# Reading a minibinder's interface with SecB

The target is the preprotein translocase subunit SecB from Photorhabdus.

Target sequence: MNAELINAQNKLHIVNVNIRESSFKLSEEAHSSFVLSELFNEDHKTQSYGDVSRIKVFLSEEDNRQCYIFEYSVGIRLLKVDPSSSEGAESEDITDVTVGIEAVFDATYLSEAKLTSDELKAFSENNVAFNVWPYWREYVQSACNRMGIPQINIPLYKIRK

Starting binder: DNWSINAIAKGDLDGIEIETGILKDWLKFLESILPGLLKSMARIARKIKTDPKYKDLYEEIYRAKQERLANLLEIIEKLQ

Predicted complex (target, then binder):
């Protein structure tokens, strides 16, 4: 077990998660509710990403209080799979994006002690994502409702290492 | 491009930007979080009632917000 991670976990106390920015869009093919139904019946591949992209550190002038805001960038999109391209006759990289959803979350933590760079790096590997993940799943569900499309399943967060 | 097929992308811990600043009015900053947190808790509570299909997800979010509210109030109390 990583000592830097344990130290970070003991120091950081989460107080907020909010969206900093977000976007979602449908394919240009989705010009009617009938086309939407047929489009989402086709086979799709899922692409996704999730990573801490920036940490904002705010120091107190008067004592040891620290504020750490981790910016977590995350996204998911569905790509149409062309059945005829699954053979060696055609390139597989030709795909059309049916829907894409992206967001940047701010996860705000307070600490009474300064964290080292190694402690921040260790905490950024999984802990921020774990704290953000329920909000990401709910945002995707909300975005799908607003777009009038079937729900995109975001699985529970899977620990990396 | 950040995208990968059928996977959550692995983080690049060495590629994280770090920006440092000074926070002068800690009480004001912390108190500024409260209205949004409380409003979002109310919104999630309504979703639990109106959208039972996703009740487990909303309850998880609500419990997390309760914990965050408790943490925030404790810290604010110490600053007063």
């Amino acid at each position: 077990m990583n000592a830097e991670l344990i130290n970070a976990q003991n120091k950081l106390h989460i107080v907020n998660v909010n969206i900093r920015e977000s976007s979602f869009k449908l394919s240009e093919e989705a010009h009617s509710s009938f086309v939407l139904s047929e489009l989402f019946n086709e086979d799709h591949k899922t692409q996704s990403y999730g990573d801490v992209s920036r940490i904002k550190v705010f120091l107190s002038e008067e004592d040891n209080r620290q504020c750490y805001i981790f910016e977590y960038s995350v996204g998911i999109r569905l790509l149409k799979v062309d059945p005829s391209s699954s053979e060696g006759a055609e390139s597989e990289d030709i795909t059309d994006v049916t829907v894409g959803i992206e967001a940047v979350f701010d996860a705000t933590y307070l600490s009474e002690a300064k964290l080292t760079s190694d402690e921040l790096k260790a905490f950024s590997e999984n802990n921020v994502a774990f704290n953000v993940w329920p909000y990401w799943r709910e945002y995707v569900q909300s975005a799908c409702n607003r777009m009038g499309i079937p729900q995109i399943n975001i699985p529970l967060y899977k620990i990396r290492k | 491009d950040n995208w990968s097929i059928n996977a959550i992308a692995k983080g690049d811990l060495d590629g994280i930007e770090i920006e440092t600043g000074i926070l002068k009015d800690w009480l004001k900053f912390l108190e500024s979080i409260l209205p949004g947190l409380l409003k979002s808790m109310a919104r999630i509570a309504r979703k639990i009632k109106t959208d039972p299909k996703y009740k487990d997800l909303y309850e998880e979010i609500y419990r997390a917000k309760q914990e965050r509210l408790a943490n925030l109030l404790e810290i604010i109390e110490k600053l007063q």

None of these binders has been made or assayed, so every structure and outcome is a prediction.

## 1. p.Leu57Trp

Binder Leu57, in helix 3, rests against target Pro134, Arg137 and Glu138. What does a bulkier tryptophan do here?

The mutant ranks about level with the start, which remains the running best. Trp57 meets target Gln141 and Asn153 instead, apparently trading one patch for another of similar worth.

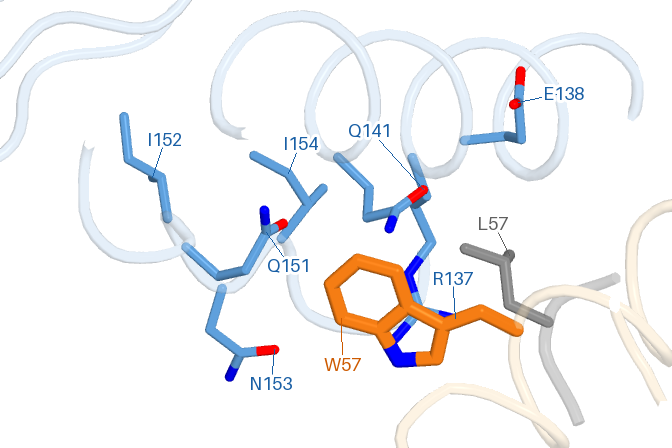
p.Leu57Trp near target Arg137, Glu138, Gln141 and Asn153, with the old side chain gray, the new one orange and target residues blue. These views use one predicted model apiece and draw its polar contacts as dashes; only those that persist from model to model count as bonds in the text.

## 2. p.Asn2Met/p.Ala7Ser/p.Phe29Asn/p.Leu72Lys

Binder Asn2, Phe29 and Leu72 touch target Tyr49, Cys67 and Val15 respectively, and Ala7's backbone hydrogen-bonds to target Ser48. Can all four change together?

This mutant ranks far lower, and the model cannot place it reliably. Putting polar groups at two hydrophobic contacts is a plausible cause, though no replacement is tested alone.

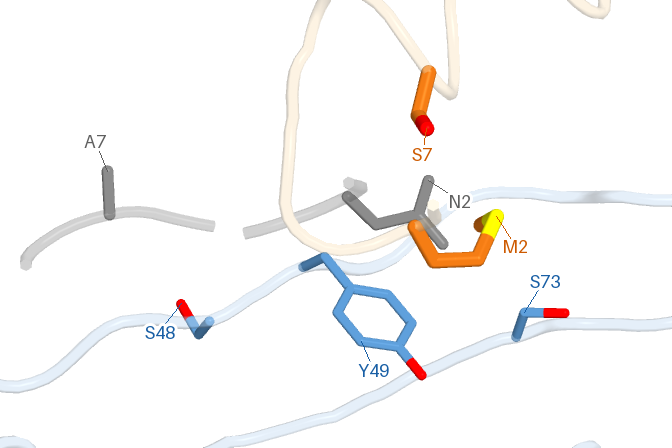
p.Asn2Met/p.Ala7Ser near target Ser48 and Tyr49.

## 3. p.Lys24Ile

Binder Lys24, in a loop, only grazes target Glu61. Does isoleucine make a difference?

By the model, the mutant is far more likely to bind, and it becomes the running best. Ile24 has no lasting target contact, so the local picture does not explain the gain. Among shifts elsewhere, binder Glu60, Glu67 and Arg68 gain contacts with target Arg137, Ile14 and Asn16 respectively.

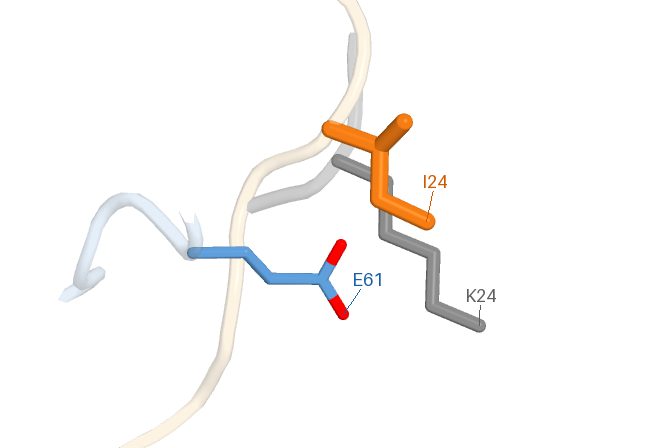
p.Lys24Ile near target Glu61.

## 4. p.Glu67Arg

Binder Glu67, in helix 3, now lies against target Ile14. What follows from reversing its charge?

The design ranks far lower. Arg67 finds no stable partner, and the salt bridge from binder Glu60 to target Arg137 disappears. Another positive charge beside binder Arg68 may unsettle how this helix sits.

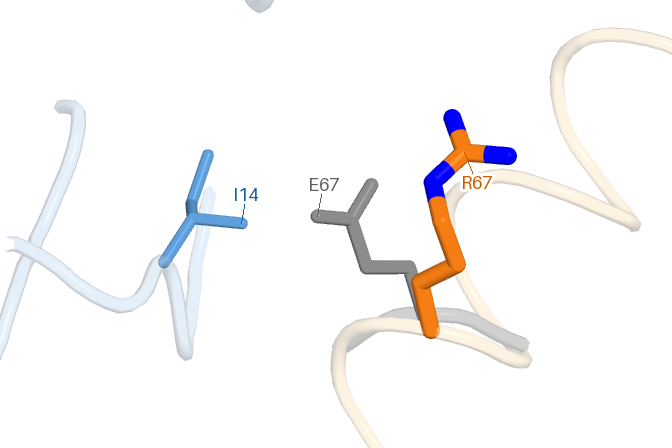
p.Glu67Arg near target Ile14.

## 5. p.Arg68Gln

Binder Arg68 lies along target Ile14, Val15 and Asn16, hydrogen-bonding to Asn16 and Tyr135. How does glutamine compare?

It ranks higher and joins Ile24 in the running best. Gln68 covers the same strand and keeps the bond to target Tyr135, while binder Asp14 regains a salt bridge to target Lys121. A neutral amide may be easier to bury on this partly hydrophobic surface.

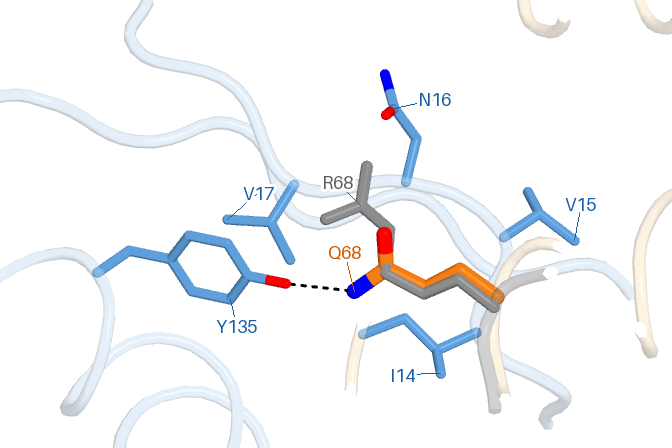
p.Arg68Gln near target Ile14, Val15, Asn16 and Tyr135.

## 6. p.Leu72Phe

One helical turn along, binder Leu72 sits on target Val15. Would an aromatic ring suit this spot?

Binding becomes less likely, by the model. Phe72 hardly reaches target Val15, suggesting that a flat, rigid ring fits less snugly than branched leucine.

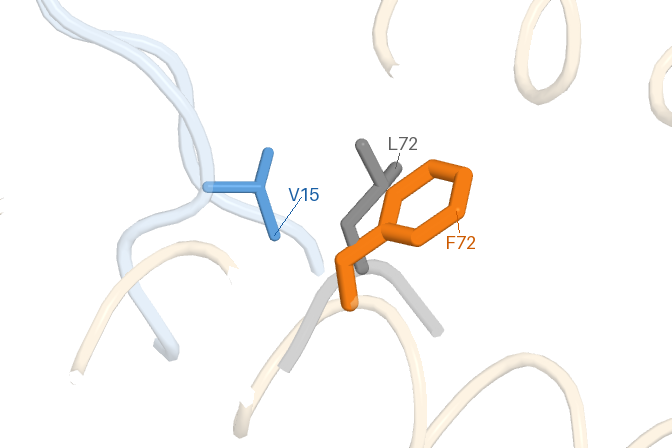
p.Leu72Phe near target Val15.

## 7. p.Asp14Phe/p.Glu67Gln/p.Ile75Leu/p.Lys78Arg

Binder Asp14 and Lys78 form salt bridges with target Lys121 and Glu112. Binder Glu67 now just brushes target Ile14, and Ile75 meets target Leu110. What comes of replacing them all?

The mutant ranks lower. The helix 3 replacements preserve their contacts, while Phe14 touches target Lys121 without pairing charges. That lost bridge is a reasonable suspect, but its effect is not isolated.

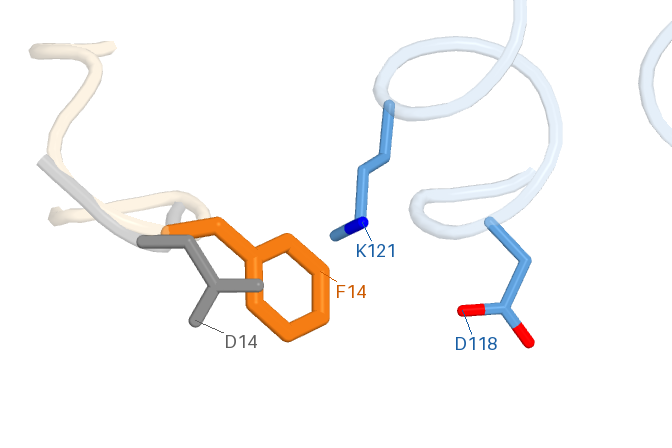
p.Asp14Phe near target Asp118 and Lys121.

## 8. p.Leu30Val

Binder Leu30, in helix 2, also presses on target Leu110. How does the smaller valine fare?

It ranks below the running best. Val30 only skims target Leu110, so this position seems to need reach as well as hydrophobic character.

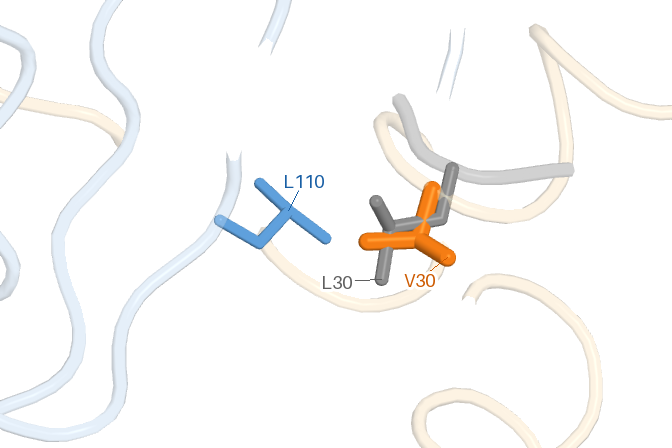
p.Leu30Val near target Leu110.

## 9. p.Ile16Phe/p.Glu19Phe/p.Leu23Met/p.Leu72Met

Binder Ile16 nestles against target Val52, Arg54 and Ile55. Binder Glu19 and Leu23 pair with that strand through their backbones, Glu19 also bridging to target Arg54, while Leu72 covers target Val15. What do phenylalanines and methionines bring?

Together they rank lower. Phe16 shifts toward target Lys121 and Ser124, Phe19 loses the salt bridge, and Met23 loses its backbone bond to target Leu59, while Met72 holds its contact. The new packing may not repay the lost polar bonds.

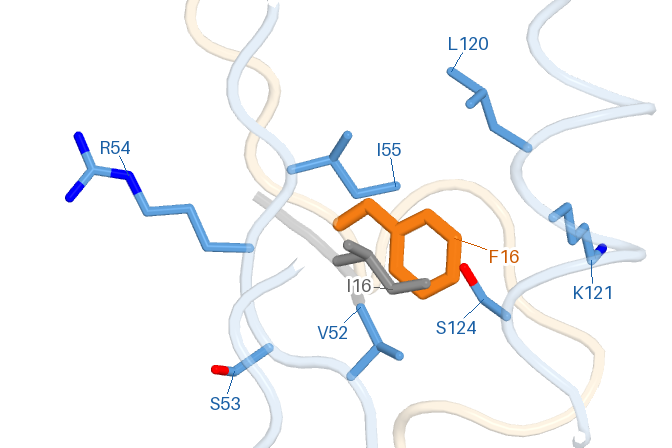
p.Ile16Phe near target Val52, Arg54, Ile55, Lys121 and Ser124.

## 10. p.Thr20Ile

Thr20, in the binder's strand, touches target Val57 and Leu59. Does its hydroxyl matter?

The ranking hardly moves, and threonine stays. Ile20 keeps target Leu59 but leaves Val57. Both side chains are beta-branched and suit strands, which may explain the tolerance.

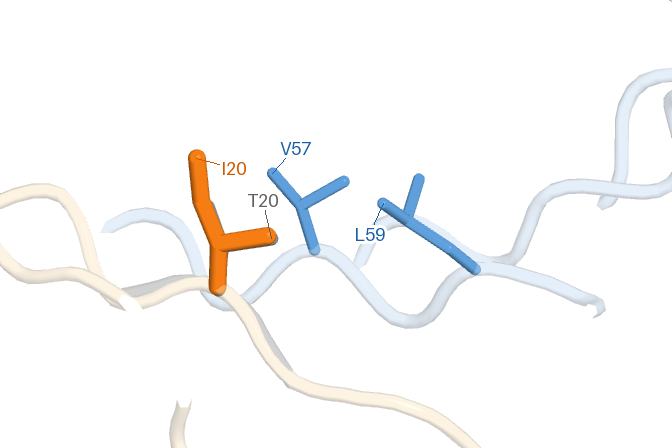
p.Thr20Ile near target Val57 and Leu59.

## 11. p.Leu79Lys

Near the end of helix 3, binder Leu79 leans on target Arg65. What happens with lysine there?

The model makes this mutant less likely to bind, even though Lys79 forms salt bridges with target Glu62 and Asp63. Exposed charge pairs compete with water and may be worth less than leucine's packing.

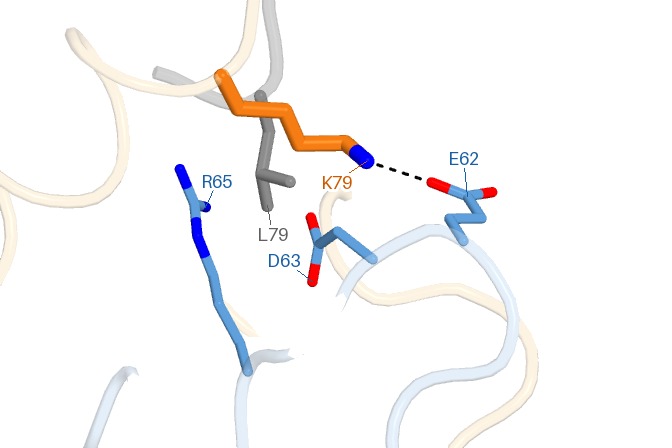
p.Leu79Lys near target Glu62, Asp63 and Arg65.

## 12. p.Leu13Lys/p.Ile16Val/p.Ile33Glu/p.Tyr58Arg

Binder Leu13 touches target Ser117 and Lys121, Ile16 the target strand around Arg54, and Ile33 target Asn16. Binder Tyr58 rests on target Glu138 and hydrogen-bonds to Gln141. How do three new charges and a shorter side chain play out?

The result ranks far lower, and the binder shifts position. Lys13 only grazes target Asp51, Val16 retains just target Ile55, and Arg58 disengages, although Glu33 hydrogen-bonds to target Asn16. Lost packing across several sites probably contributes.

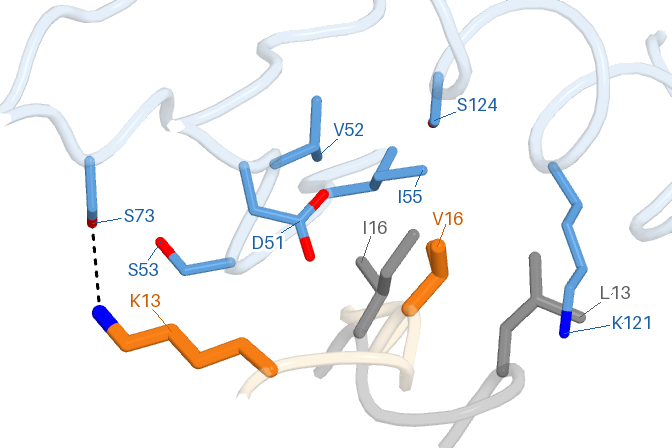
p.Leu13Lys/p.Ile16Val near target Asp51, Val52, Ile55 and Lys121.

## 13. p.Leu23Val/p.Ile24Lys/p.Lys47Leu/p.Lys65Gln

Binder Leu23 shares a backbone bond with target Leu59, and Lys65 lies on target Tyr135. Binder Ile24 and Lys47 have no regular target partner. Where does this set, which restores Lys24, land?

It ranks higher, and all four replacements enter the running best. Val23 adds packing on target Phe58 and a backbone bond to Glu61, while the other three touch the target only lightly. Valine's preference for strands may extend the pairing, but the credit belongs to the set.

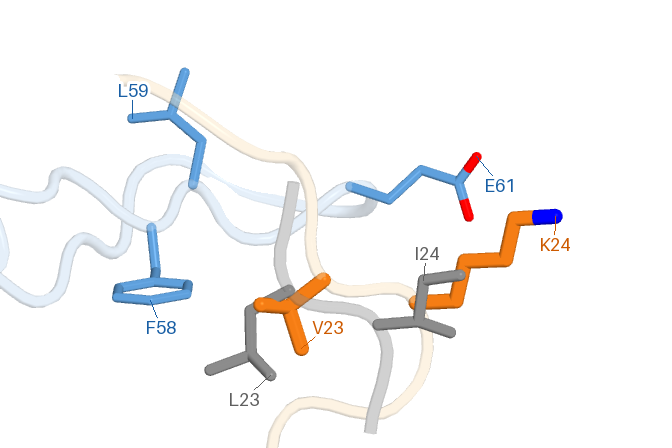
p.Leu23Val/p.Ile24Lys near target Phe58, Leu59 and Glu61.

## 14. p.Glu17Gly/p.Leu37Asp/p.Tyr54Ile/p.Tyr58Ser

Binder Glu17 pairs with the target strand and lies against its Arg54, while Leu37 brushes target Val15 and Asn16. Both binder tyrosines contact target Gln141, and Tyr58 also meets target Glu138. What if all four are exchanged?

Binding is far less likely, by the model, and the pose moves. Gly17 keeps only the backbone bonds, and the other three lose touch with the target. Missing aromatic packing and a more flexible strand could both be responsible.

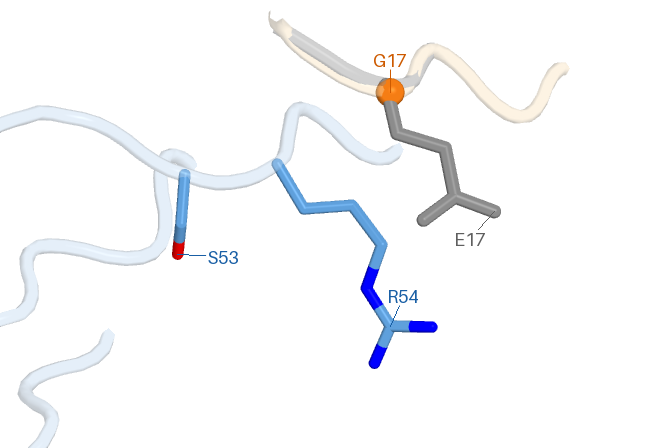
p.Glu17Gly near target Ser53 and Arg54.

## 15. p.Tyr54His

Binder Tyr54, in the loop before helix 3, rests on target Gln141. How does histidine compare?

The two rank about equally, so tyrosine remains. His54 keeps the contact and adds a hydrogen bond to target Gln141, suggesting that either ring can serve.

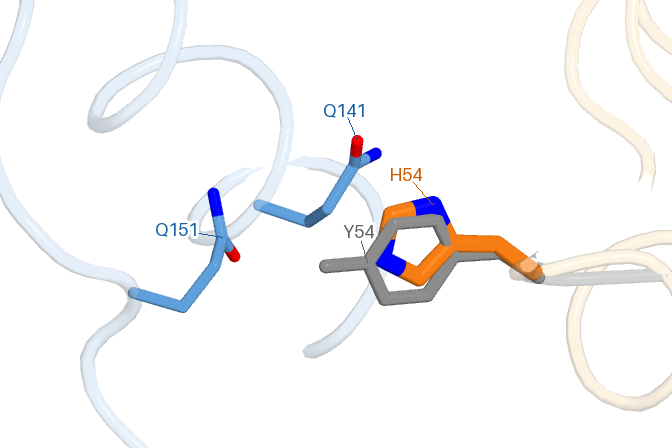
p.Tyr54His near target Gln141 and Gln151.

## What the predictions favor

The best design overall is mutant 13, which ranks far higher than the start and has a confidently predicted interface. It carries p.Leu23Val/p.Lys47Leu/p.Lys65Gln/p.Arg68Gln, with position 24 back at lysine.

Final binder: DNWSINAIAKGDLDGIEIETGIVKDWLKFLESILPGLLKSMARIARLIKTDPKYKDLYEEIYRAQQEQLANLLEIIEKLQ

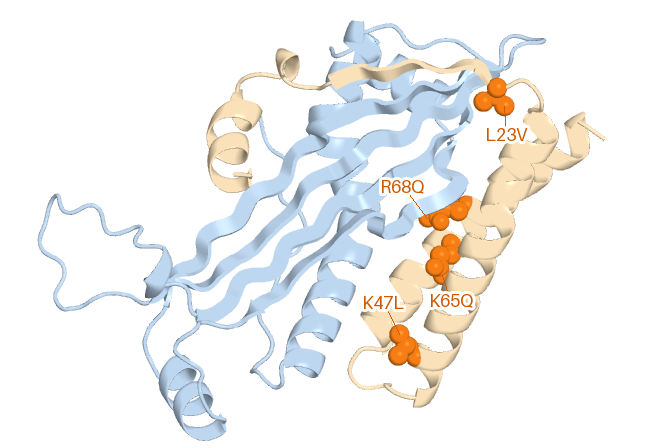
The final complex, with the target pale blue, the binder pale orange and side chains that differ from the start as orange spheres.

The predictions favor a binder strand, residues 17 to 23, paired with the target backbone from Ser53 to Glu61. In the best design, binder Ile16 and Val23 pack at its ends and Glu19 bridges to target Arg54. Position 20 accepts threonine or isoleucine.

On the binder's helices, they favor leucine at 30, 72 and 79, against target Leu110, Val15 and Arg65, and neutral glutamine at 68, bonded to target Tyr135. Rings at binder 54 and 58 appear to suit target Gln141, as does an acid at 14 for target Lys121, though this evidence comes mostly from grouped replacements. Binder Trp3 and Trp26 make broad contacts but are never varied.

The predictions weigh against arginine at binder 67, phenylalanine at 72, valine at 30, and trading hydrophobic packing for charge, even when new salt bridges form.